Client: The target is a bacterial Tox-SHH domain-containing protein: MRKGEINYVHFNKTHKDSLPKPKGDGPNGGRLQSHHGLQQEWVKNNFSQYGYDSKLAPTITVETGKGLPHTIITNAQTARRNERVASGVGKWSTTLQEEMQFMVGDLTKAGFSRDTTSQVLEQQYKMLDKLGVKYERIDY

My starting nanobody, numbered sequentially, is: EVQLVESGGGLVQAGESLRLSCAASGSLSNVLFTGWYRQPPGKQREGVAAIKSNGTTEYAESVKGRFAISKANAKNTVYLQMNSLRPEDTAVYYCKVVVLLNSYWGQGTQVTVSS

Predicted starting complex, target first:
């Protein structure tokens, strides 16, 4: 369960009911926030036809701040988007498979254990199944 | 296996027009995005124009007002109309199609614009 996991993480069934409430300060001087895993602008652009609702989507509560996991993740997401913008078109030209690969890579870079990363990925699979979105499972 | 085939490239004089086509040789479903990219001689590939599944279009600043992307749903084909061509539009033009699980690139078609 906690083996190999040093970063704060709490798994939420939905964003709107995410814990703790109130979020408050994290154990490393940062701020706790609810994070969806997959890049939210991508999901909104491509999943509206499937009835996606970000408030009902699963999340993890993680710590934001300088050098802390959520900041590392969001910086990586932003950098990839900025590269696509610099190409002149195609901000959201990635596939679902690529976005899931990016999510795994971001969690790894942020220092989350393999077990935690696998559980975040399982959260996404359950959401995709519920929405009726086809996907292929990620090997990592 | 899906293959994308670009056509319509060629040699033209500055100020003339060309129309590029991108046709899929297989069944595509859940198309999220189709884009045209170009690689000028000795330069990196750059984005030119895109059309999303909802019909929204985007253009590189250098081609706005001159190029238009469109799609023919009945033919499963995307077009790039290139008007008022300039020598700097000389490049190999590629189409890219993004579907839910995969993306595909065409082989490219040469466009050469002489002064």
């Amino acid at each position: 369960m906690r083996k190999g996991e040093i970063n704060y993480v709490h798994f939420n069934k939905t964003h709107k009911d995410s814990l703790p409430k109130p979020k408050g300060d994290g154990p490393n001087g940062g701020r706790l926030q609810s994070h969806h895993g997959l890049q939210q602008e991508w999901v909104k652009n491509n999943f509206s036809q499937y009835g996606y609702d970000s408030k009902l989507a699963p999340t993890i509560t993680v710590e934001t701040g300088k050098g802390l996991p959520h900041t590392i993740i969001t910086n990586a997401q932003t950098a990839r988007r900025n590269e696509r913008v610099a190409s002149g078109v195609g901000k959201w030209s990635t596939t679902l498979q690529e976005e899931m690969q990016f999510m795994v890579g971001d969690l790894t870079k942020a220092g989350f254990s393999r077990d935690t990363t696998s559980q975040v990925l399982e959260q996404q699979y359950k959401m995709l199944d519920k929405l009726g979105v086809k996907y292929e499972r990620i090997d990592y | 296996e899906v293959q994308l085939v670009e056509s319509g490239g060629g040699l033209v004089q500055a100020g003339e027009s060309l129309r590029l086509s991108c046709a899929a040789s297989g069944s595509l479903s859940n198309v999220l995005f189709t884009g045209w990219y170009r690689q000028p001689p000795g330069k990196q590939r750059e984005g030119v124009a895109a059309i999303k599944s909802n019909g929204t279009t985007e253009y590189a600043e250098s081609v706005k007002g001159r190029f238009a992307i469109s799609k023919a749903n009945a033919k499963n084909t995307v077009y790039l109309q290139m008007n008022s061509l300039r020598p700097e539009d000389t490049a190999v033009y590629y189409c890219k199609v993004v579907v839910l699980l995969n993306s595909y690139w065409g082989q490219g078609t040469q466009v050469t614009v002489s002064s």

Consultant: All structures and binding effects here are computed, and none has been tested experimentally.

Client: Is F33I/K52F/V98N expected to enhance or reduce affinity?

Consultant: Expected to reduce it sharply. Originally, the binder's F33 in CDR1 rests on target G90 and S93, its V98 in CDR3 meets target T95, and its K52 in CDR2 grazes target N45. The mutant has no reliable pose, so I can't single out a cause.

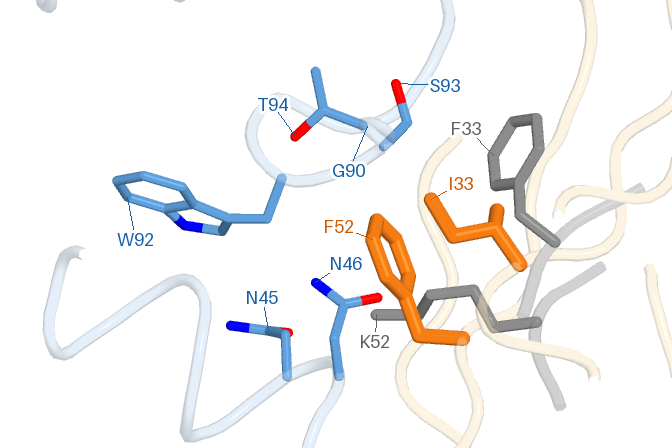
F33I and K52F near target N45, G90 and S93, with old side chains gray, new ones orange and target residues blue. Here and below, any dashes link polar atoms that lie close in one sampled model; the text goes by what most predictions agree on, which may be fewer bonds.

Client: Sort A50D/V98R/L101I by prediction: stronger binder, weaker binder or no change.

Consultant: Much weaker binder, with no dependable placement. The binder's A50 in CDR2 has no lasting contact, while its L101 in CDR3 lies against target Q97, Y135 and E136. New charges at 50 and 98 may be hard to accommodate, or isoleucine may fit poorly. We keep the starting sequence.

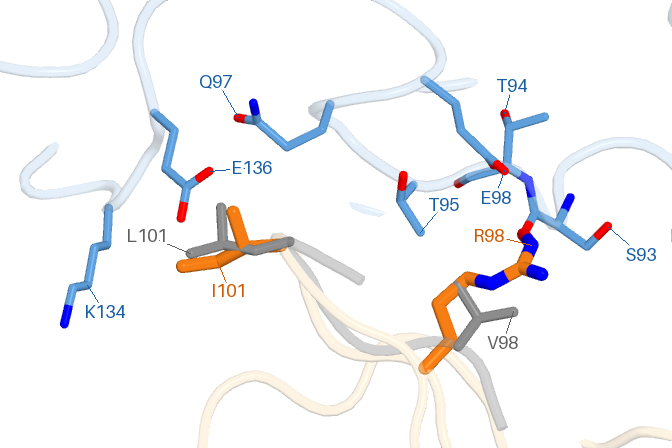
V98R and L101I near target T95, Q97 and E136.

Client: In the model, does V98N/V99E/N102R tighten or loosen the complex?

Consultant: It tightens the modelled complex and becomes the working design. In CDR3, N98 keeps valine's contact with target T95, and its amide adds a hydrogen bond to the target's S93 backbone. Binder 102 goes from skimming T95 to a salt bridge with target E136, while 99 stays peripheral. Either new polar contact could explain the gain.

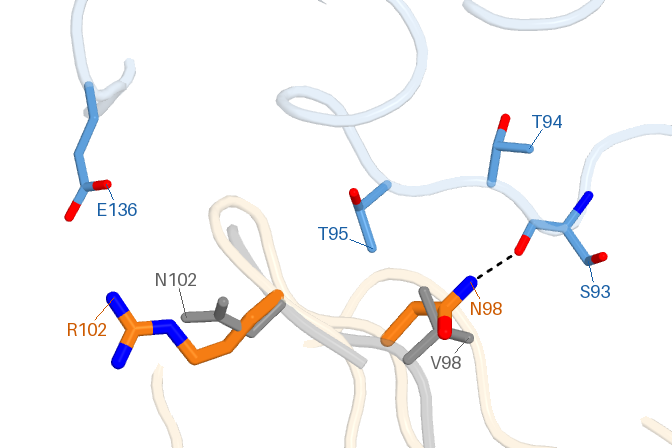
V98N and N102R near target S93, T95 and E136.

Client: Assess whether L100I/R102Y/S103R damages predicted binding.

Consultant: It does; predicted binding suffers. The binder's L100 nestles among target F47, Y50, L96, V133 and K134, pairing its backbone with L96 and Q97. Isoleucine, branched nearer the backbone, loses F47, K134 and the Q97 bond. Binder Y102 reduces the E136 salt bridge to a hydrogen bond, and a new bridge from R103 to target E98 apparently doesn't compensate.

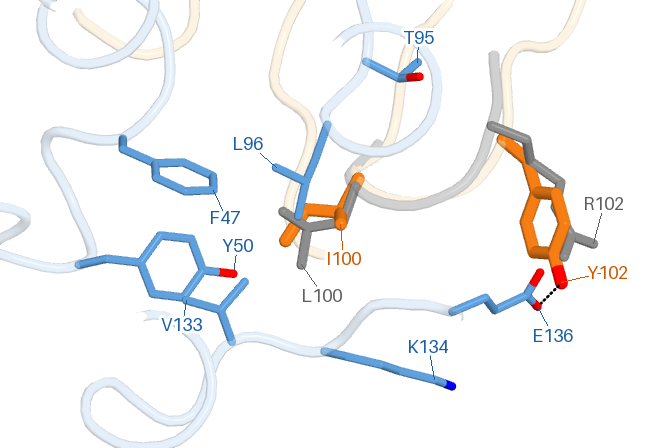
L100I and R102Y near target F47, L96, K134 and E136.

Client: With F33Y/N54S/L100N, is the binder predicted to become less sticky toward the target?

Consultant: Yes, less sticky in the model. Binder Y33 adds contact with target W92, and S54 in CDR2 forms a backbone hydrogen bond with target S48. N100 keeps the backbone pairing and hydrogen-bonds to target Y50 and K134, but loses packing against F47 and V133. Polar bonds may be poor substitutes in this greasy patch.

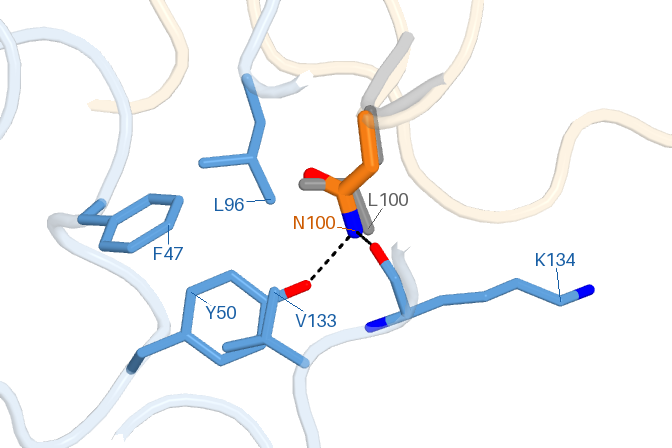
L100N near target F47, Y50, L96 and V133.

Client: Is K52S/R102M/S103K expected to enhance or reduce affinity?

Consultant: Expected to enhance it greatly, making this the working design. Binder S52 keeps the hydrogen bond to target N45 that lysine makes in the previous working design. K103, where serine only brushed target T95, packs there and forms a salt bridge with target E98. The binder also gains contacts from F33 to G90, A50 to V89 and S53 to the N45 backbone. M102 gives up the E136 bridge, so that bridge looks dispensable.

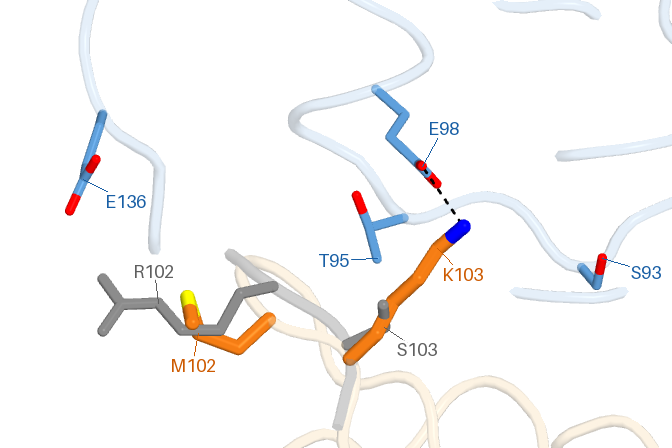
S103K and R102M near target T95, E98 and E136.

Client: Which predicted bin takes L32M/Y59G/L101I: stronger, weaker or no change?

Consultant: Weaker. Binder M32 in CDR1 keeps leucine's contacts with target W42 and N46 and adds F47, but I101 loses target K134, and G59 in CDR2 drops a faint touch on target V89. Despite new hydrogen bonds elsewhere, binder A50 and E58 leave V89, and framework G47 loses its backbone bond to target S87. Those losses may outweigh the gains.

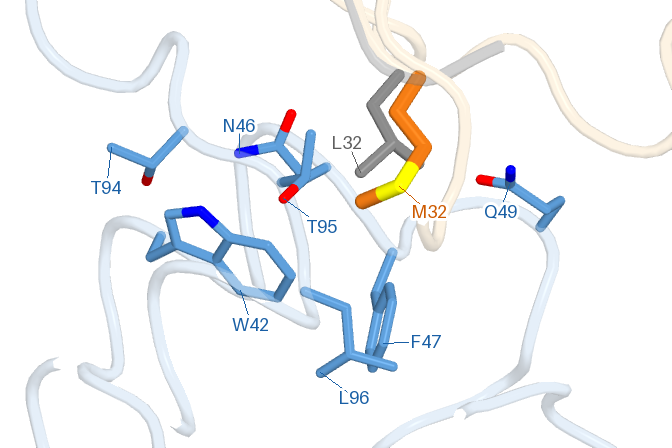
L32M near target W42, N46 and F47.

Client: Does K96H/L100Q/K103N tighten or loosen the modelled complex?

Consultant: It loosens it drastically, leaving no trustworthy pose. The binder's K96 in CDR3 hardly reaches target S93. The likelier costs are putting a polar glutamine in L100's hydrophobic seat and removing K103's bridge to target E98.

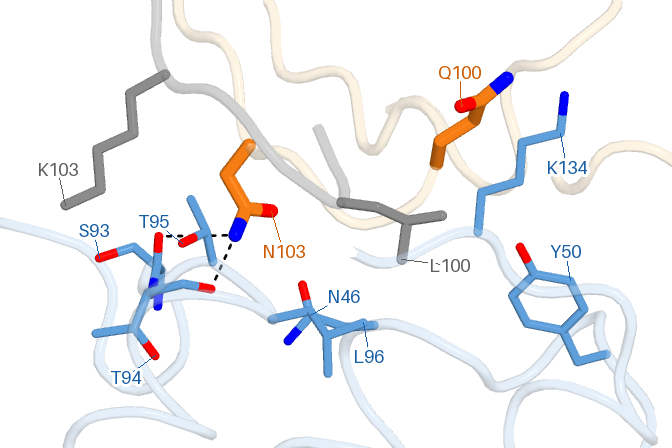
L100Q and K103N near target Y50, T95 and L96.

Client: Assess whether L32Q/F33P/L101V damages predicted binding.

Consultant: It does, severely, and no convincing complex is predicted. All these binder positions normally pack against the target. Glutamine is more polar beside target W42, proline removes F33's ring and constrains CDR1, and valine has less reach toward target Y135 and E136. Any could contribute.

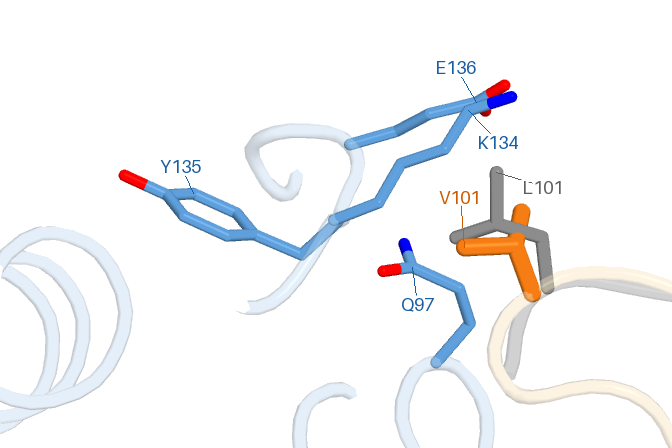
L101V near target Q97, K134, Y135 and E136.

Client: Does L32P/F33L/L100K make the binder less sticky in the model?

Consultant: Yes, far less sticky, with no settled pose in the model. Lysine would bring a charge beside target L96 and V133, while proline and leucine reshape the CDR1 surface facing target W42 and G90. Their effects can't be separated.

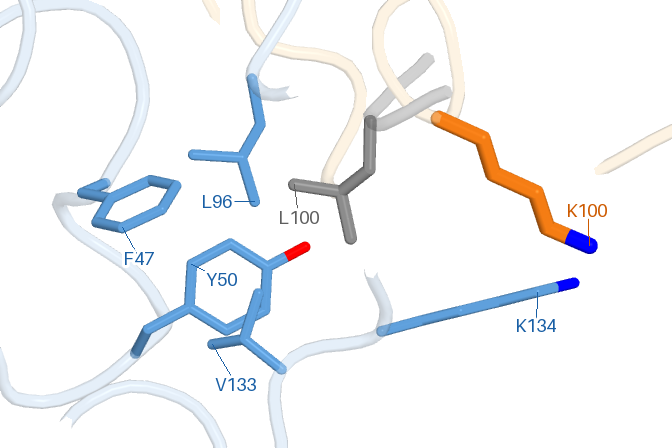
L100K, overlaid on the earlier design's pose, near target F47, L96 and V133.

Client: Is S52F/E99V/K103S expected to enhance or reduce affinity?

Consultant: Expected to enhance it, and this becomes the working design. Binder F52 trades serine's hydrogen bond to target N45 for packing across N45, G90 and W92. Binder 99 remains marginal, and S103 surrenders the bridge to target E98, so the ring's broader contact plausibly drives the gain. With F52 and N98 both accommodated, F33I becomes the main suspect in the first mutant, though the backgrounds differ.

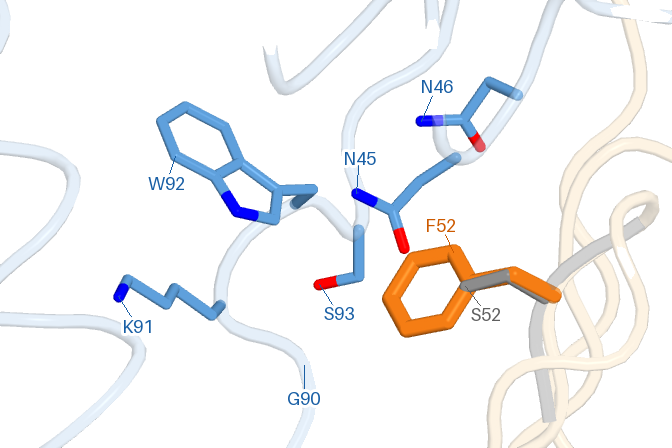
S52F near target N45, G90 and W92.

Client: Sort F33T/F52S/N98V by prediction: stronger, weaker or no change.

Consultant: Much weaker, and the binder can't be placed with confidence. It sheds both rings beside target G90, plus the side chain that bonds to target S93. S52 and V98 each appear in earlier working designs, which casts suspicion on F33T or on the combined losses.

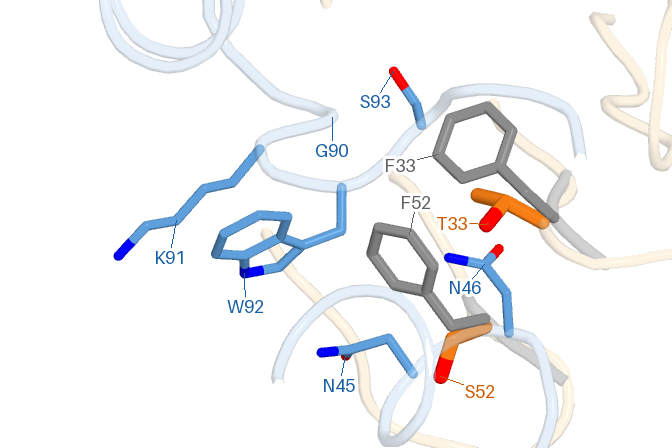
F52S and F33T, overlaid on the earlier design's pose, near target N45, G90 and S93.

Client: In the model, does S53R/Y59A/L101I tighten or loosen the complex?

Consultant: It loosens the modelled complex greatly, and the pose moves. The binder's small S53 in CDR2 hydrogen-bonds to target Q49 and the backbone of N45 and N46; arginine holds no stable contact, perhaps because it is too long. Binder I101 gains a backbone bond to target Q97 but leaves Y135 and E136, while A59 only grazes target G88. CDR1 also loses contacts with target W42, Y50 and G90.

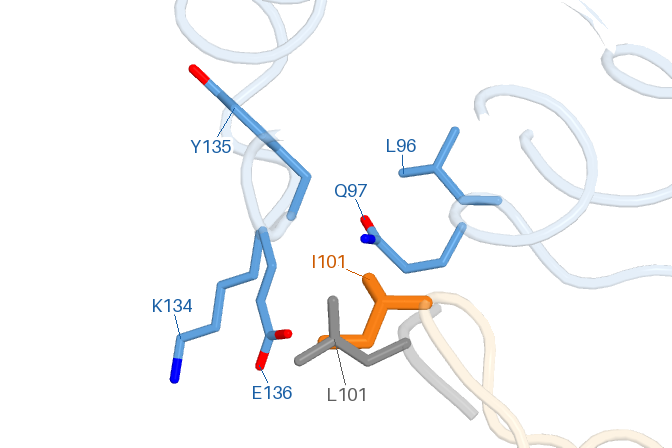
L101I near target Q97, K134, Y135 and E136.

Client: Assess whether L32P/N54F/S103N damages predicted binding.

Consultant: It does; predicted binding suffers badly, with no credible pose. In the working design, binder N54 hydrogen-bonds to the backbone of target K44 and N45, and phenylalanine's side chain offers no such bonding. Proline may also disturb L32's fit against target W42, N46 and T95. Binder S103 has little contact to lose.

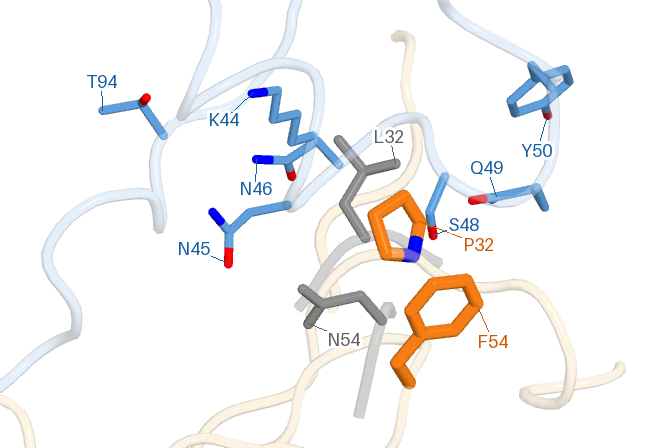
L32P and N54F near target K44, N45 and N46.

Client: With S53Y/T56Y/N98Y, is the binder predicted to become less sticky?

Consultant: Yes, far less sticky by prediction, and its placement is uncertain. Bulky tyrosines replace the binder's S53 and N98, both compact partners for target backbone, and T56 in CDR2, which just skirts target N45. Crowding is plausible but unproven.

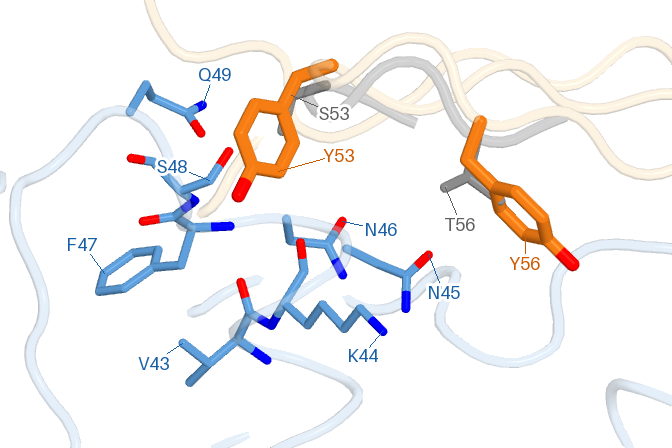
S53Y and T56Y, overlaid on the earlier design's pose, near target N45, N46 and Q49.

Client: Which design comes out best overall?

Consultant: The working design after S52F/E99V/K103S, which differs from the start by K52F/V98N/N102M. It has a confidently modelled interface and is predicted to bind far better: EVQLVESGGGLVQAGESLRLSCAASGSLSNVLFTGWYRQPPGKQREGVAAIFSNGTTEYAESVKGRFAISKANAKNTVYLQMNSLRPEDTAVYYCKVNVLLMSYWGQGTQVTVSS

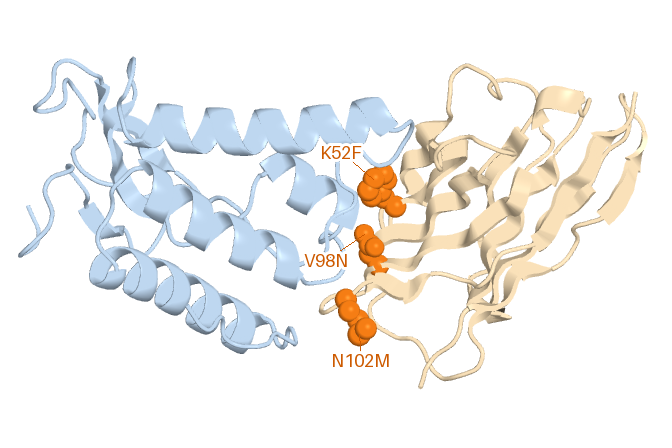
The whole final complex, with the target pale blue, the binder pale orange and side chains that differ from the start as orange spheres.

Client: What does this target want from a binder?

Consultant: The predictions favor leucine at binder 100, filling the patch around target Y50, L96 and V133 while pairing backbones with L96 and Q97, and leucine at 101 along target K134 to E136. They favor leucine at binder 32 against target W42, and phenylalanines at 33 and 52 around target G90, W92 and S93.

Compact polar side chains suit the exposed target backbone: binder S53 and N54 near target K44 to N46, and N98 at target S93. Binder N30 bonds to target Y50, while Y37, G47, A50 and E58 hold the target's S87 to K91 stretch. Salt bridges from binder 102 and 103 appear optional.

The predictions disfavor polar or charged residues at binder 100, isoleucine or valine at 100 or 101, proline at 32 or 33, losing the ring at 33, and bulk at 53 or 54. Since every mutant combines changes, each preference remains an inference.